# Side-chain edits in a nanobody designed against Cas2

The target is the CRISPR-associated endoribonuclease Cas2 from *Desulfovibrio*.

Target sequence: MDGHYLVLYDIADNRRLARAASIVLDYGVRVQRSVYEVYLTQHTLQVLQCRLAAVIDPEEDGVKIFPLCESCAGRRRACGATLPQASEPLPWTVI

Starting nanobody, numbered sequentially along the chain: EVQLVESGGGLVQAGGSLRLSCVASGINIEGLPLAWYRQPPGNERDWVATILNDVLAYADSVKGRFTVSRDNAKNTLYLQMNSLEPEDTATYYCWDFNNRIWGQGTLVTVSS

Co-folded model of the target and the binder:
């Protein structure tokens, strides 16, 4: 069963930042600069974590991942310029 | 206090094998994302391998030669290094992503 997650990172180098963005975009949508929403199984989330680990600098960069329950997702709010919010994926979404 | 202690490094001939260990204390490693890095002499620290539960990832330079594993009962992370080459010469470190802790390192020297 897929879970809904927020993926956030803080990356100090532009080249690593671009590589990290490219990786996470394979899994979900950008909702703010360096902030993404993804819908993934636990196994696929672990694959995403390992791919990010391969490109970040462990001393300068950081990645955080938070589960986003259905109740919390329904209470999301926005102000100012925003990116599109992630919607629930179709059962057969091809990415 | 969280500590990681590496061991198993040494001098080995090219083509040889070594098994590195990283013993953790102050935490239970089960379910934690852990990694091996290495720092060749005079160079930056490079990623080698990551383990998270049953998901494994390896740097291209070590794929097929190195295997990362863990023994939760011994609270120990391992790196099995086979078909060693002189460019594998480095100080090897284990890394705990969650606690952001390095071990002290263990030196591996591969002679030609």
């Amino acid at each position: 069963m897929d879970g809904h997650y927020l993926v956030l990172y803080d990356i100090a180098d532009n080249r690593r930042l671009a590589r990290a963005a490219s990786i996470v975009l394979d899994y979900g949508v950008r909702v703010q600069r360096s902030v993404y929403e993804v819908y993934l199984t636990q196994h696929t989330l672990q694959v995403l974590q390992c791919r990010l680990a391969a490109v970040i600098d462990p001393e300068e960069d950081g990645v955080k991942i938070f589960p986003l329950c259905e109740s919390c997702a329904g209470r999301r709010r926005a102000c100012g310029a925003t990116l599109p919010q992630a919607s629930e994926p179709l059962p057969w979404t091809v990415i | 206090e969280v500590q990681l202690v590496e061991s198993g490094g040494g001098l080995v001939q090219a083509g040889g094998s070594l098994r590195l260990s990283c013993v953790a204390s102050g935490i239970n490693i089960e379910g934690l994302p852990l990694a091996w890095y290495r720092q060749p002499p005079g160079n930056e620290r490079d990623w080698v391998a990551t383990i998270l539960n049953d998901v494994l990832a390896y740097a291209d330079s070590v794929k097929g030669r190195f295997t990362v594993s863990r023994d939760n009962a011994k609270n120990t992370l391992y790196l099995q290094m086979n078909s060693l080459e002189p460019e594998d010469t480095a100080t090897y470190y284990c890394w705990d992503f969650n606690n952001r802790i390095w071990g002290q390192g263990t030196l591996v020297t591969v002679s030609s």

Every structure and binding effect described here is a computational prediction, not a measurement.

## 1. Candidate D54F/F97L

Swap in D54F/F97L and the nanobody ends up a far weaker predicted binder than the starting design. Originally, binder Asp54 in CDR2 only grazes target His43 and Gln46, while Phe97 in CDR3 rests on the target's helical Ala53. The edits replace a charge with a bulky ring and remove a ring elsewhere. The candidate cannot be placed reliably on the target, so contacts cannot show which change matters.

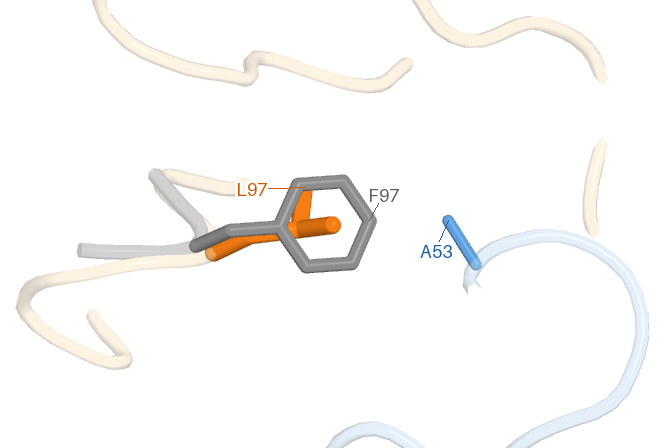
F97L beside target Ala53, with the old side chain gray, the new one orange and the target blue. Dashes in these pictures mark polar contacts in a single prediction; the text follows the consensus of the predictions, so the two can differ.

## 2. Candidate T50L/V55I

T50L/V55I in the binder is expected to lower affinity for the target. In the starting CDR2, Thr50 brushes target Cys50 and Ala53, and Val55 sits against target Gln46, Val47 and Cys50. Both replacements are larger and may crowd this helical surface, although no dependable arrangement of the complex emerges to confirm it.

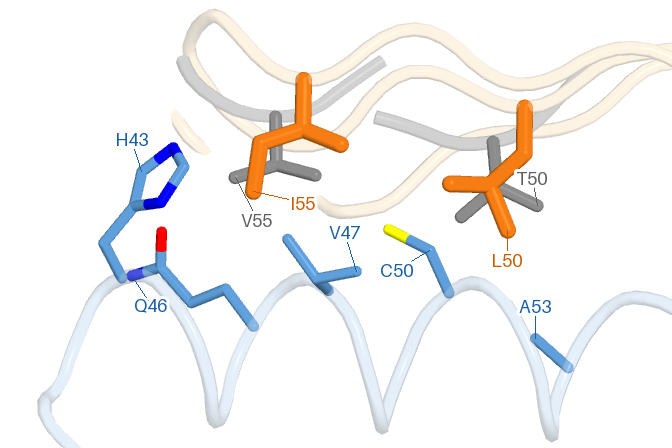
T50L/V55I with target His43, Gln46, Val47, Cys50 and Ala53.

## 3. Candidate L52T/F97V

The model output for L52T/F97V is severely impaired binding. Beforehand, binder Leu52 in CDR2 lies against target Gln46 and Gln49, and binder Phe97 covers target Ala53. Both edits shorten a side chain and plausibly give up nonpolar contact, but the new binding geometry is too uncertain to inspect.

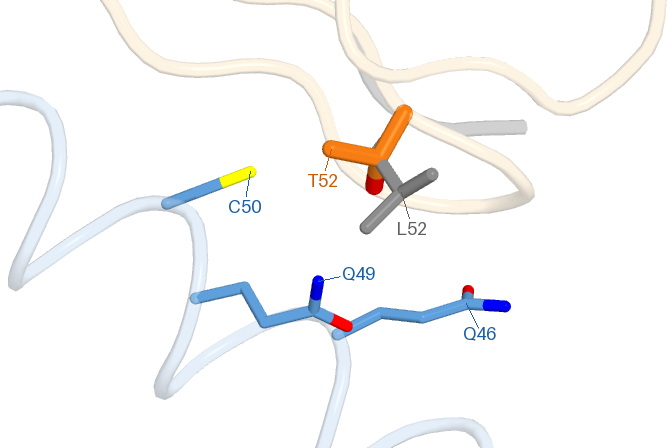
L52T laid onto the earlier design's pose, near target Gln46, Gln49 and Cys50.

## 4. Candidate V55S/W95Y

Consider V55S/W95Y, which is predicted to hurt binding badly. In the starting design, binder Val55 meets target Gln46, Val47 and Cys50, and Trp95 in CDR3 leans on Pro58 in a target loop. Serine and tyrosine each offer less hydrophobic surface than the residue they replace, a possible reason why the candidate finds no convincing placement. The starting design remains the best so far.

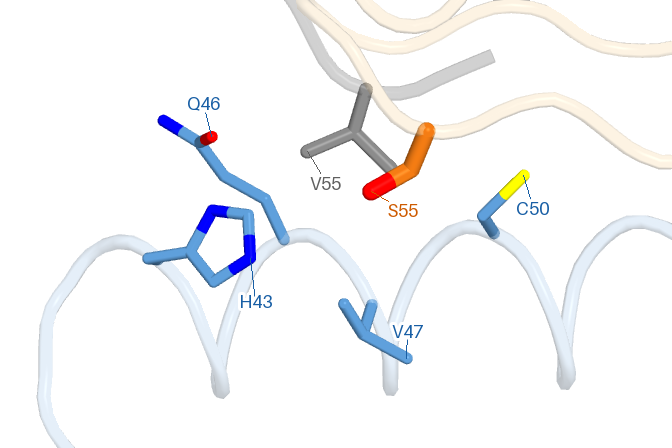
V55S with target His43, Gln46, Val47 and Cys50.

## 5. Candidate T50V/A57L

With T50V/A57L swapped in, the nanobody ends up a much stronger binder in the prediction. Binder Thr50 only skims target Cys50 and Ala53, whereas Val50 packs against both. Also in CDR2, Ala57 scarcely reaches target Cys50, whereas Leu57 extends to target Arg51.

Valine exchanges threonine's hydroxyl for a methyl group at nearly constant size, which probably suits the nonpolar patch, and leucine can lie along the hydrocarbon part of an arginine. Their contributions cannot be separated, and both edits are carried forward.

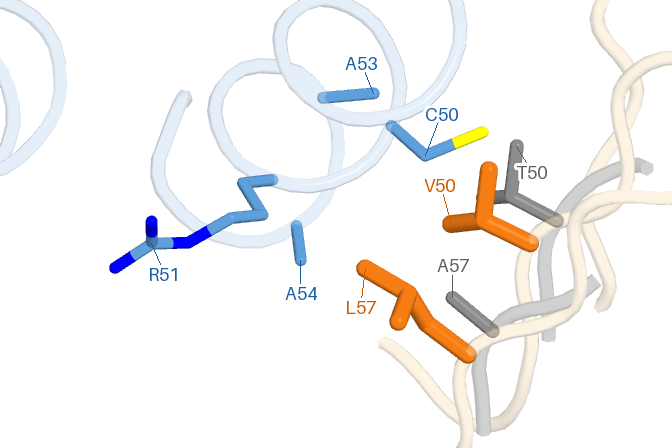
T50V/A57L with target Cys50, Arg51, Ala53 and Ala54.

## 6. Candidate L52H/R100F

L52H/R100F is expected to lower affinity sharply relative to the best design so far. In that design, binder Leu52 contacts target Gln46 and Gln49, and Arg100 in CDR3 forms a hydrogen bond to the backbone of target Pro58. A phenylalanine side chain cannot donate such a bond, and histidine is more polar than leucine. Either could matter, but the candidate yields no trustworthy complex.

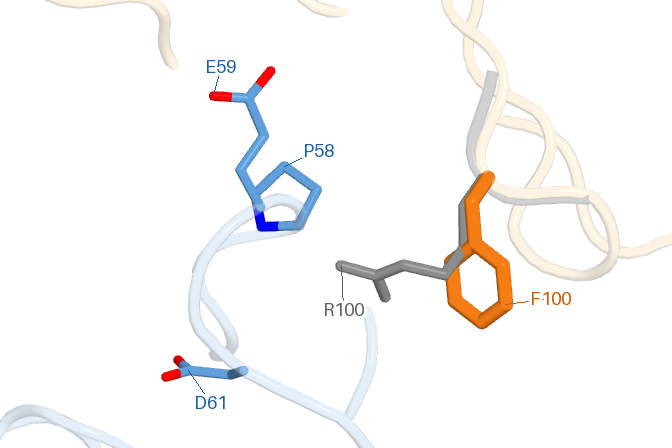
R100F laid onto the earlier design's pose, near target Pro58, Glu59 and Asp61.

## 7. Candidate P33M/L52V

For P33M/L52V, the model returns improved binding. Binder Pro33 in CDR1 has no consistent contact with the target, while Met33 reaches target Gln49 and Cys50. Shortening binder Leu52 to valine keeps target Gln46 and releases Gln49. The flexible methionine may therefore take over surface that leucine vacates, though neither edit is tested alone. Both enter the best design so far.

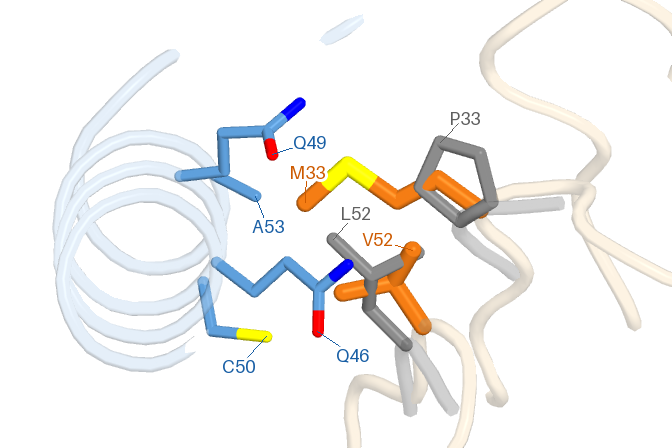
P33M/L52V with target Gln46, Gln49, Cys50 and Ala53.

## 8. Candidate V55I/L57Y

Turning to V55I/L57Y, the pair hurts predicted binding. Binder Ile55 keeps valine's partners and adds target His43, while binder Tyr57 adds target Val47 to the Cys50 and Arg51 that leucine touches. Binder Asn53 switches from packing against target Gln46 to hydrogen bonding with it. These contacts do not explain the decline, and they show that a broader footprint need not be a better one.

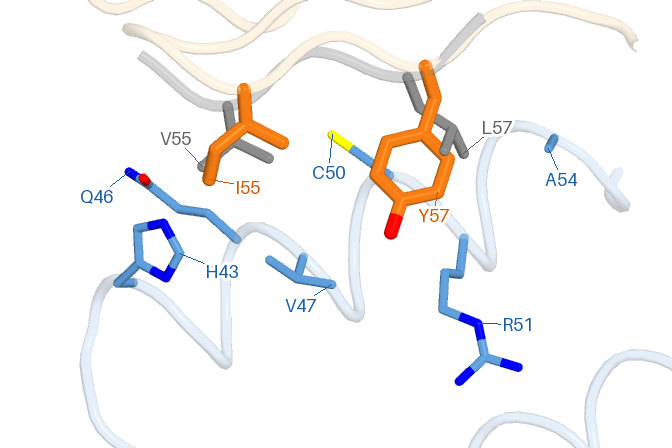
V55I/L57Y with target His43, Gln46, Val47, Cys50, Arg51 and Ala54.

## 9. Candidate V50L/V55E

Swap in V50L/V55E and the computed result is a far weaker binder. Binder Leu50 retains target Cys50 but loses valine's contact with Ala53. Binder Glu55 keeps target Gln46 and Val47 while trading Cys50 for His43, and binder Asn53 gains a hydrogen bond to target Gln46. Leucine may fit the patch less closely, and a carboxylate is probably costly to bury beside target Val47.

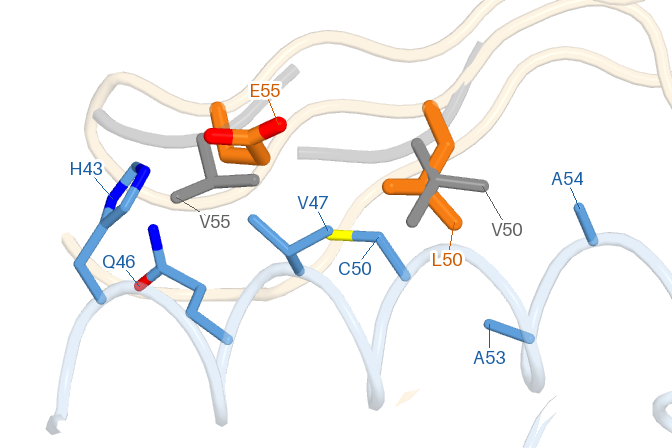
V50L/V55E with target His43, Gln46, Val47, Cys50, Ala53 and Ala54.

## 10. Candidate V55P/F97G

V55P/F97G in the binder is expected to reduce affinity greatly. Glycine removes the ring that covers target Ala53, and proline replaces the valine facing target Gln46, Val47 and Cys50. Since proline restricts a backbone and glycine loosens it, the binder's loops may also change shape. The resulting contacts cannot be assigned with confidence.

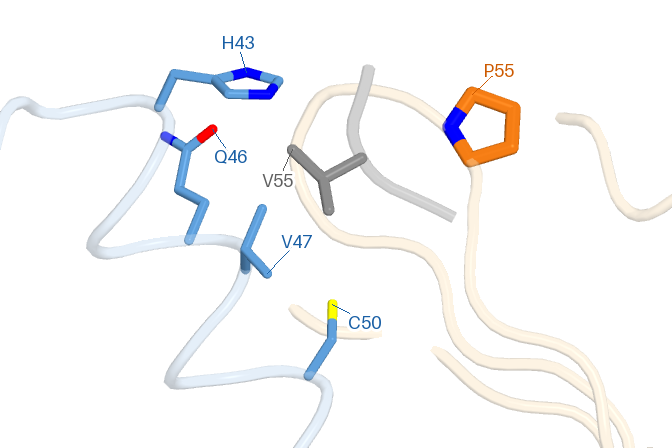
V55P laid onto the earlier design's pose, near target His43, Gln46, Val47 and Cys50.

## 11. Candidate L57V/F97L

The model output for L57V/F97L is strongly impaired binding. Binder Val57 still meets target Cys50 but falls short of Arg51, while binder Leu97 preserves the contact with target Ala53. Elsewhere in the binder, Val55 shifts from target Cys50 to His43, Asn53 leaves target Gln46, and Trp102 stops packing against target Glu59. Such scattered changes suggest that the smaller side chains alter how the whole nanobody sits.

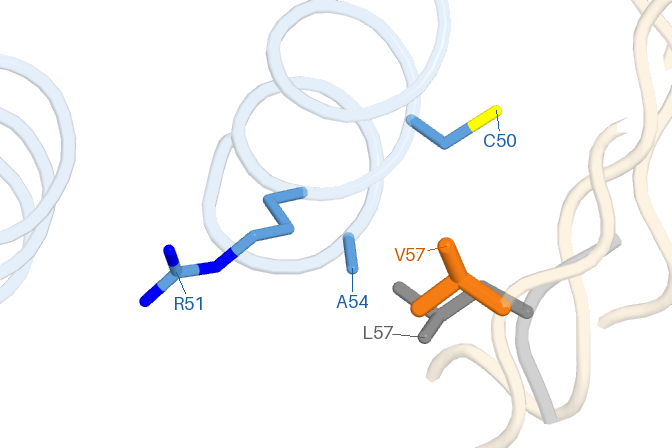
L57V with target Cys50, Arg51 and Ala54.

## 12. Candidate V52I/W95G

Take V52I/W95G, which does considerable harm to modelled binding. Binder Ile52 touches target Gln46 as valine does, but Gly95 has no side chain to replace tryptophan on target Pro58. Binder Phe97 picks up that proline, while binder Met33 and Trp102 lose their packing against target Cys50 and Glu59, respectively. The missing indole is the likelier cause, since aromatic faces pair well with proline, but the edits are not separated.

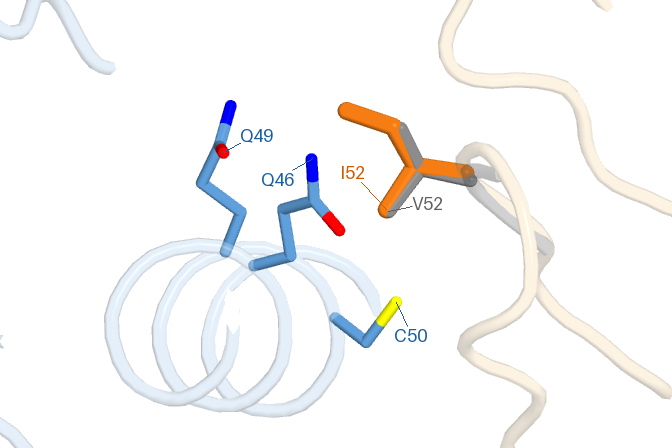
V52I with target Gln46, Gln49 and Cys50.

## 13. Candidate F97M/R100Y

With F97M/R100Y in place, the nanobody ends up a much weaker predicted binder. Binder Met97 still reaches target Ala53. Binder Tyr100, however, loses arginine's hydrogen bond to the backbone of target Pro58 and finds no lasting partner. The cost may come from that bond, from exchanging a rigid ring for a flexible chain at position 97, or from both.

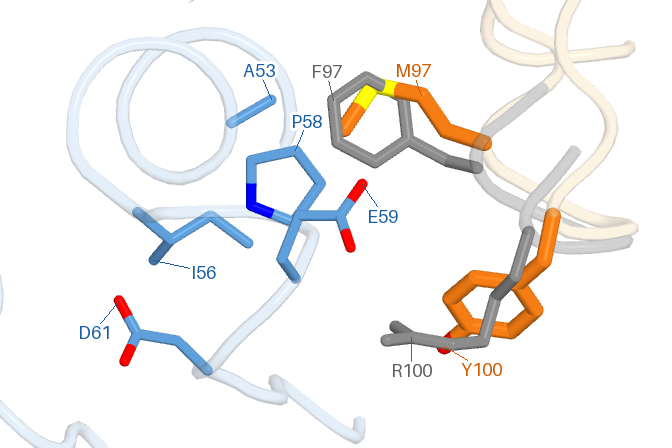
F97M/R100Y with target Ala53, Ile56, Pro58, Glu59 and Asp61.

## 14. Candidate N53Q/L57V

N53Q/L57V is expected to lower the binder's affinity. In CDR2, Gln53 lies against target Gln46 as asparagine does, so the extra length brings no new partner. Binder Val57 again keeps target Cys50 and gives up Arg51, and binder Met33 loses target Cys50. Packing lost without compensation is a reasonable explanation.

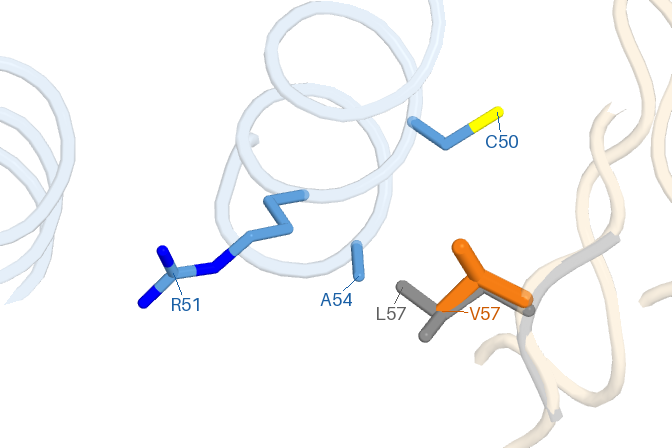
L57V with target Cys50, Arg51 and Ala54.

## 15. Candidate L57Q/F97Y

For L57Q/F97Y, the model reports impaired binding. Binder Gln57 maintains leucine's contacts with target Cys50 and Arg51. Binder Tyr97, unlike phenylalanine, does not settle on target Ala53, and binder Val50 also parts from that residue. The added hydroxyl may be poorly accommodated at this nonpolar spot, though the glutamine could contribute.

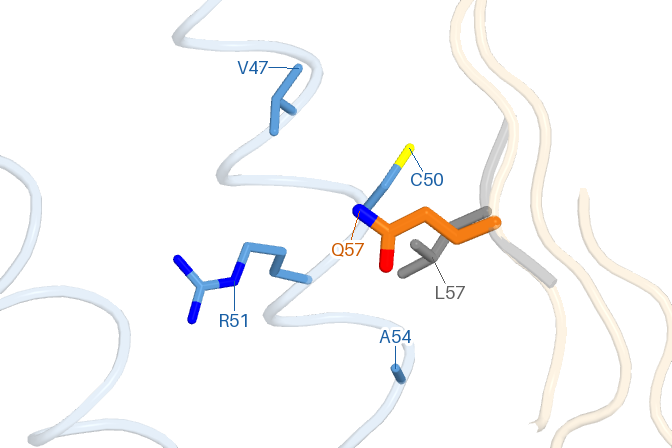
L57Q with target Val47, Cys50, Arg51 and Ala54.

## 16. Candidate V50W/V55Y

Consider V50W/V55Y, which is computed to damage binding severely. In the best design so far, binder Val50 fits against target Cys50 and Ala53, and binder Val55 against target Gln46, Val47 and Cys50. Large aromatic groups probably lack room so close to the helix, although no reliable complex is available to show a clash.

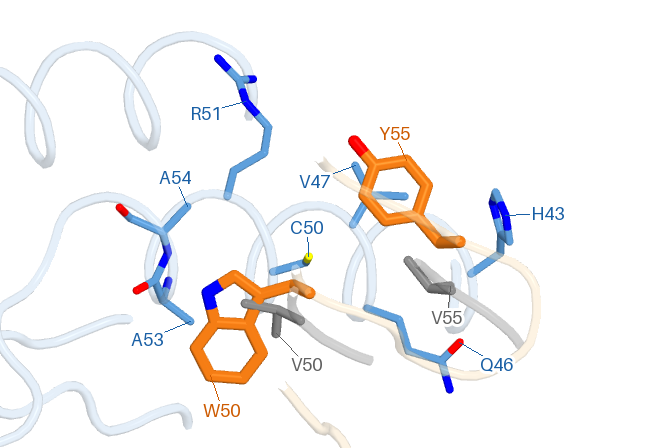
V50W/V55Y with target residues including Gln46, Val47, Cys50 and Ala53.

## 17. Candidate L56T/L57N

Swap in L56T/L57N and the nanobody ends up a stronger predicted binder. In CDR2, Leu56 has no persistent target contact, whereas Thr56 lightly touches target Cys50. Binder Asn57 relinquishes target Arg51 but stays against Cys50 and forms a hydrogen bond to its backbone. Binder Phe97 gains target Ile56, while binder Met33 loses target Cys50.

The new bond may repay the lost packing, as neither valine nor the longer glutamine forms it at position 57. Thr56 may also contribute, and both edits are carried forward.

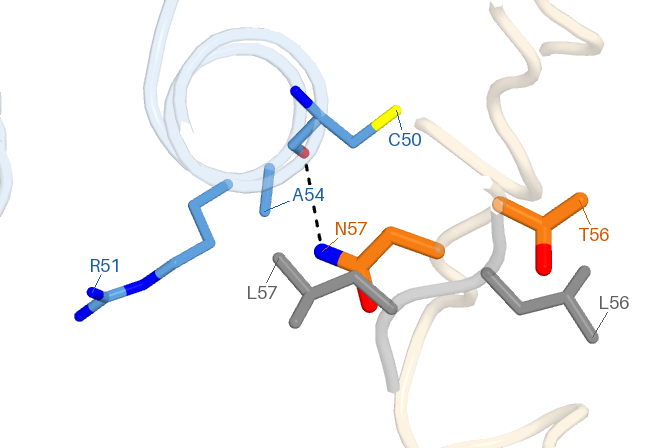
L56T/L57N with target Cys50, Arg51 and Ala54.

## 18. Candidate M33H/V55N

M33H/V55N in the binder is expected to lower affinity steeply. In the best design so far, binder Met33 rests on target Gln49 and Ala53, and binder Val55 on target Gln46, Val47 and Cys50. Both edits put polar groups where nonpolar side chains pack, perhaps without suitable hydrogen-bond partners. The candidate's position on the target is unresolved, and the edits are dropped.

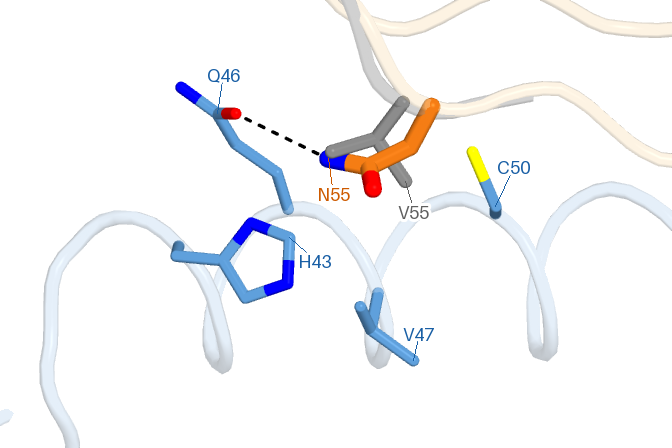
V55N with target His43, Gln46, Val47 and Cys50.

## The best design and what the predictions favor

The best design overall is candidate 17, which differs from the start by P33M/T50V/L52V/L56T/A57N. It is predicted to bind far better than the starting nanobody, and its interface is modelled with confidence.

Final sequence: EVQLVESGGGLVQAGGSLRLSCVASGINIEGLMLAWYRQPPGNERDWVAVIVNDVTNYADSVKGRFTVSRDNAKNTLYLQMNSLEPEDTATYYCWDFNNRIWGQGTLVTVSS

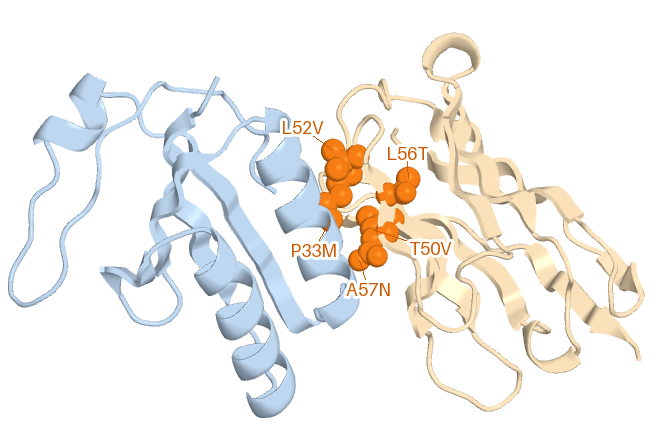
The final complex, with the target pale blue, the binder pale orange and side chains that differ from the start as orange spheres.

Because the edits come in pairs, preferences at single positions are inferences. Along the target helix from Gln46 to Ala54, the predictions favor compact nonpolar side chains, namely valines at binder positions 50, 52 and 55, with a longer methionine reaching in from position 33. Binder Asn53 and framework Trp47 flank this patch, on target Gln46 and Ala54 respectively. At binder position 57, they favor an asparagine that bonds to the backbone of target Cys50, accompanied by binder Thr56.

Toward the target loop, they favor retaining the original aromatic and basic residues. Binder Phe97 spans target Ala53 and Ile56, Trp95 covers target Pro58, and Arg100 bonds to that proline's backbone. The unedited framework adds Tyr37 and Trp102 against target Pro58, and holds target Glu59 through a hydrogen bond from Trp102 and a salt bridge from Arg45.

The changes to avoid, on these predictions, are side chains larger than valine at binder position 50, valine at 57, and replacement of Val55, Trp95, Phe97 or Arg100. Every candidate carrying one of them fares worse, even when the substitution is chemically conservative.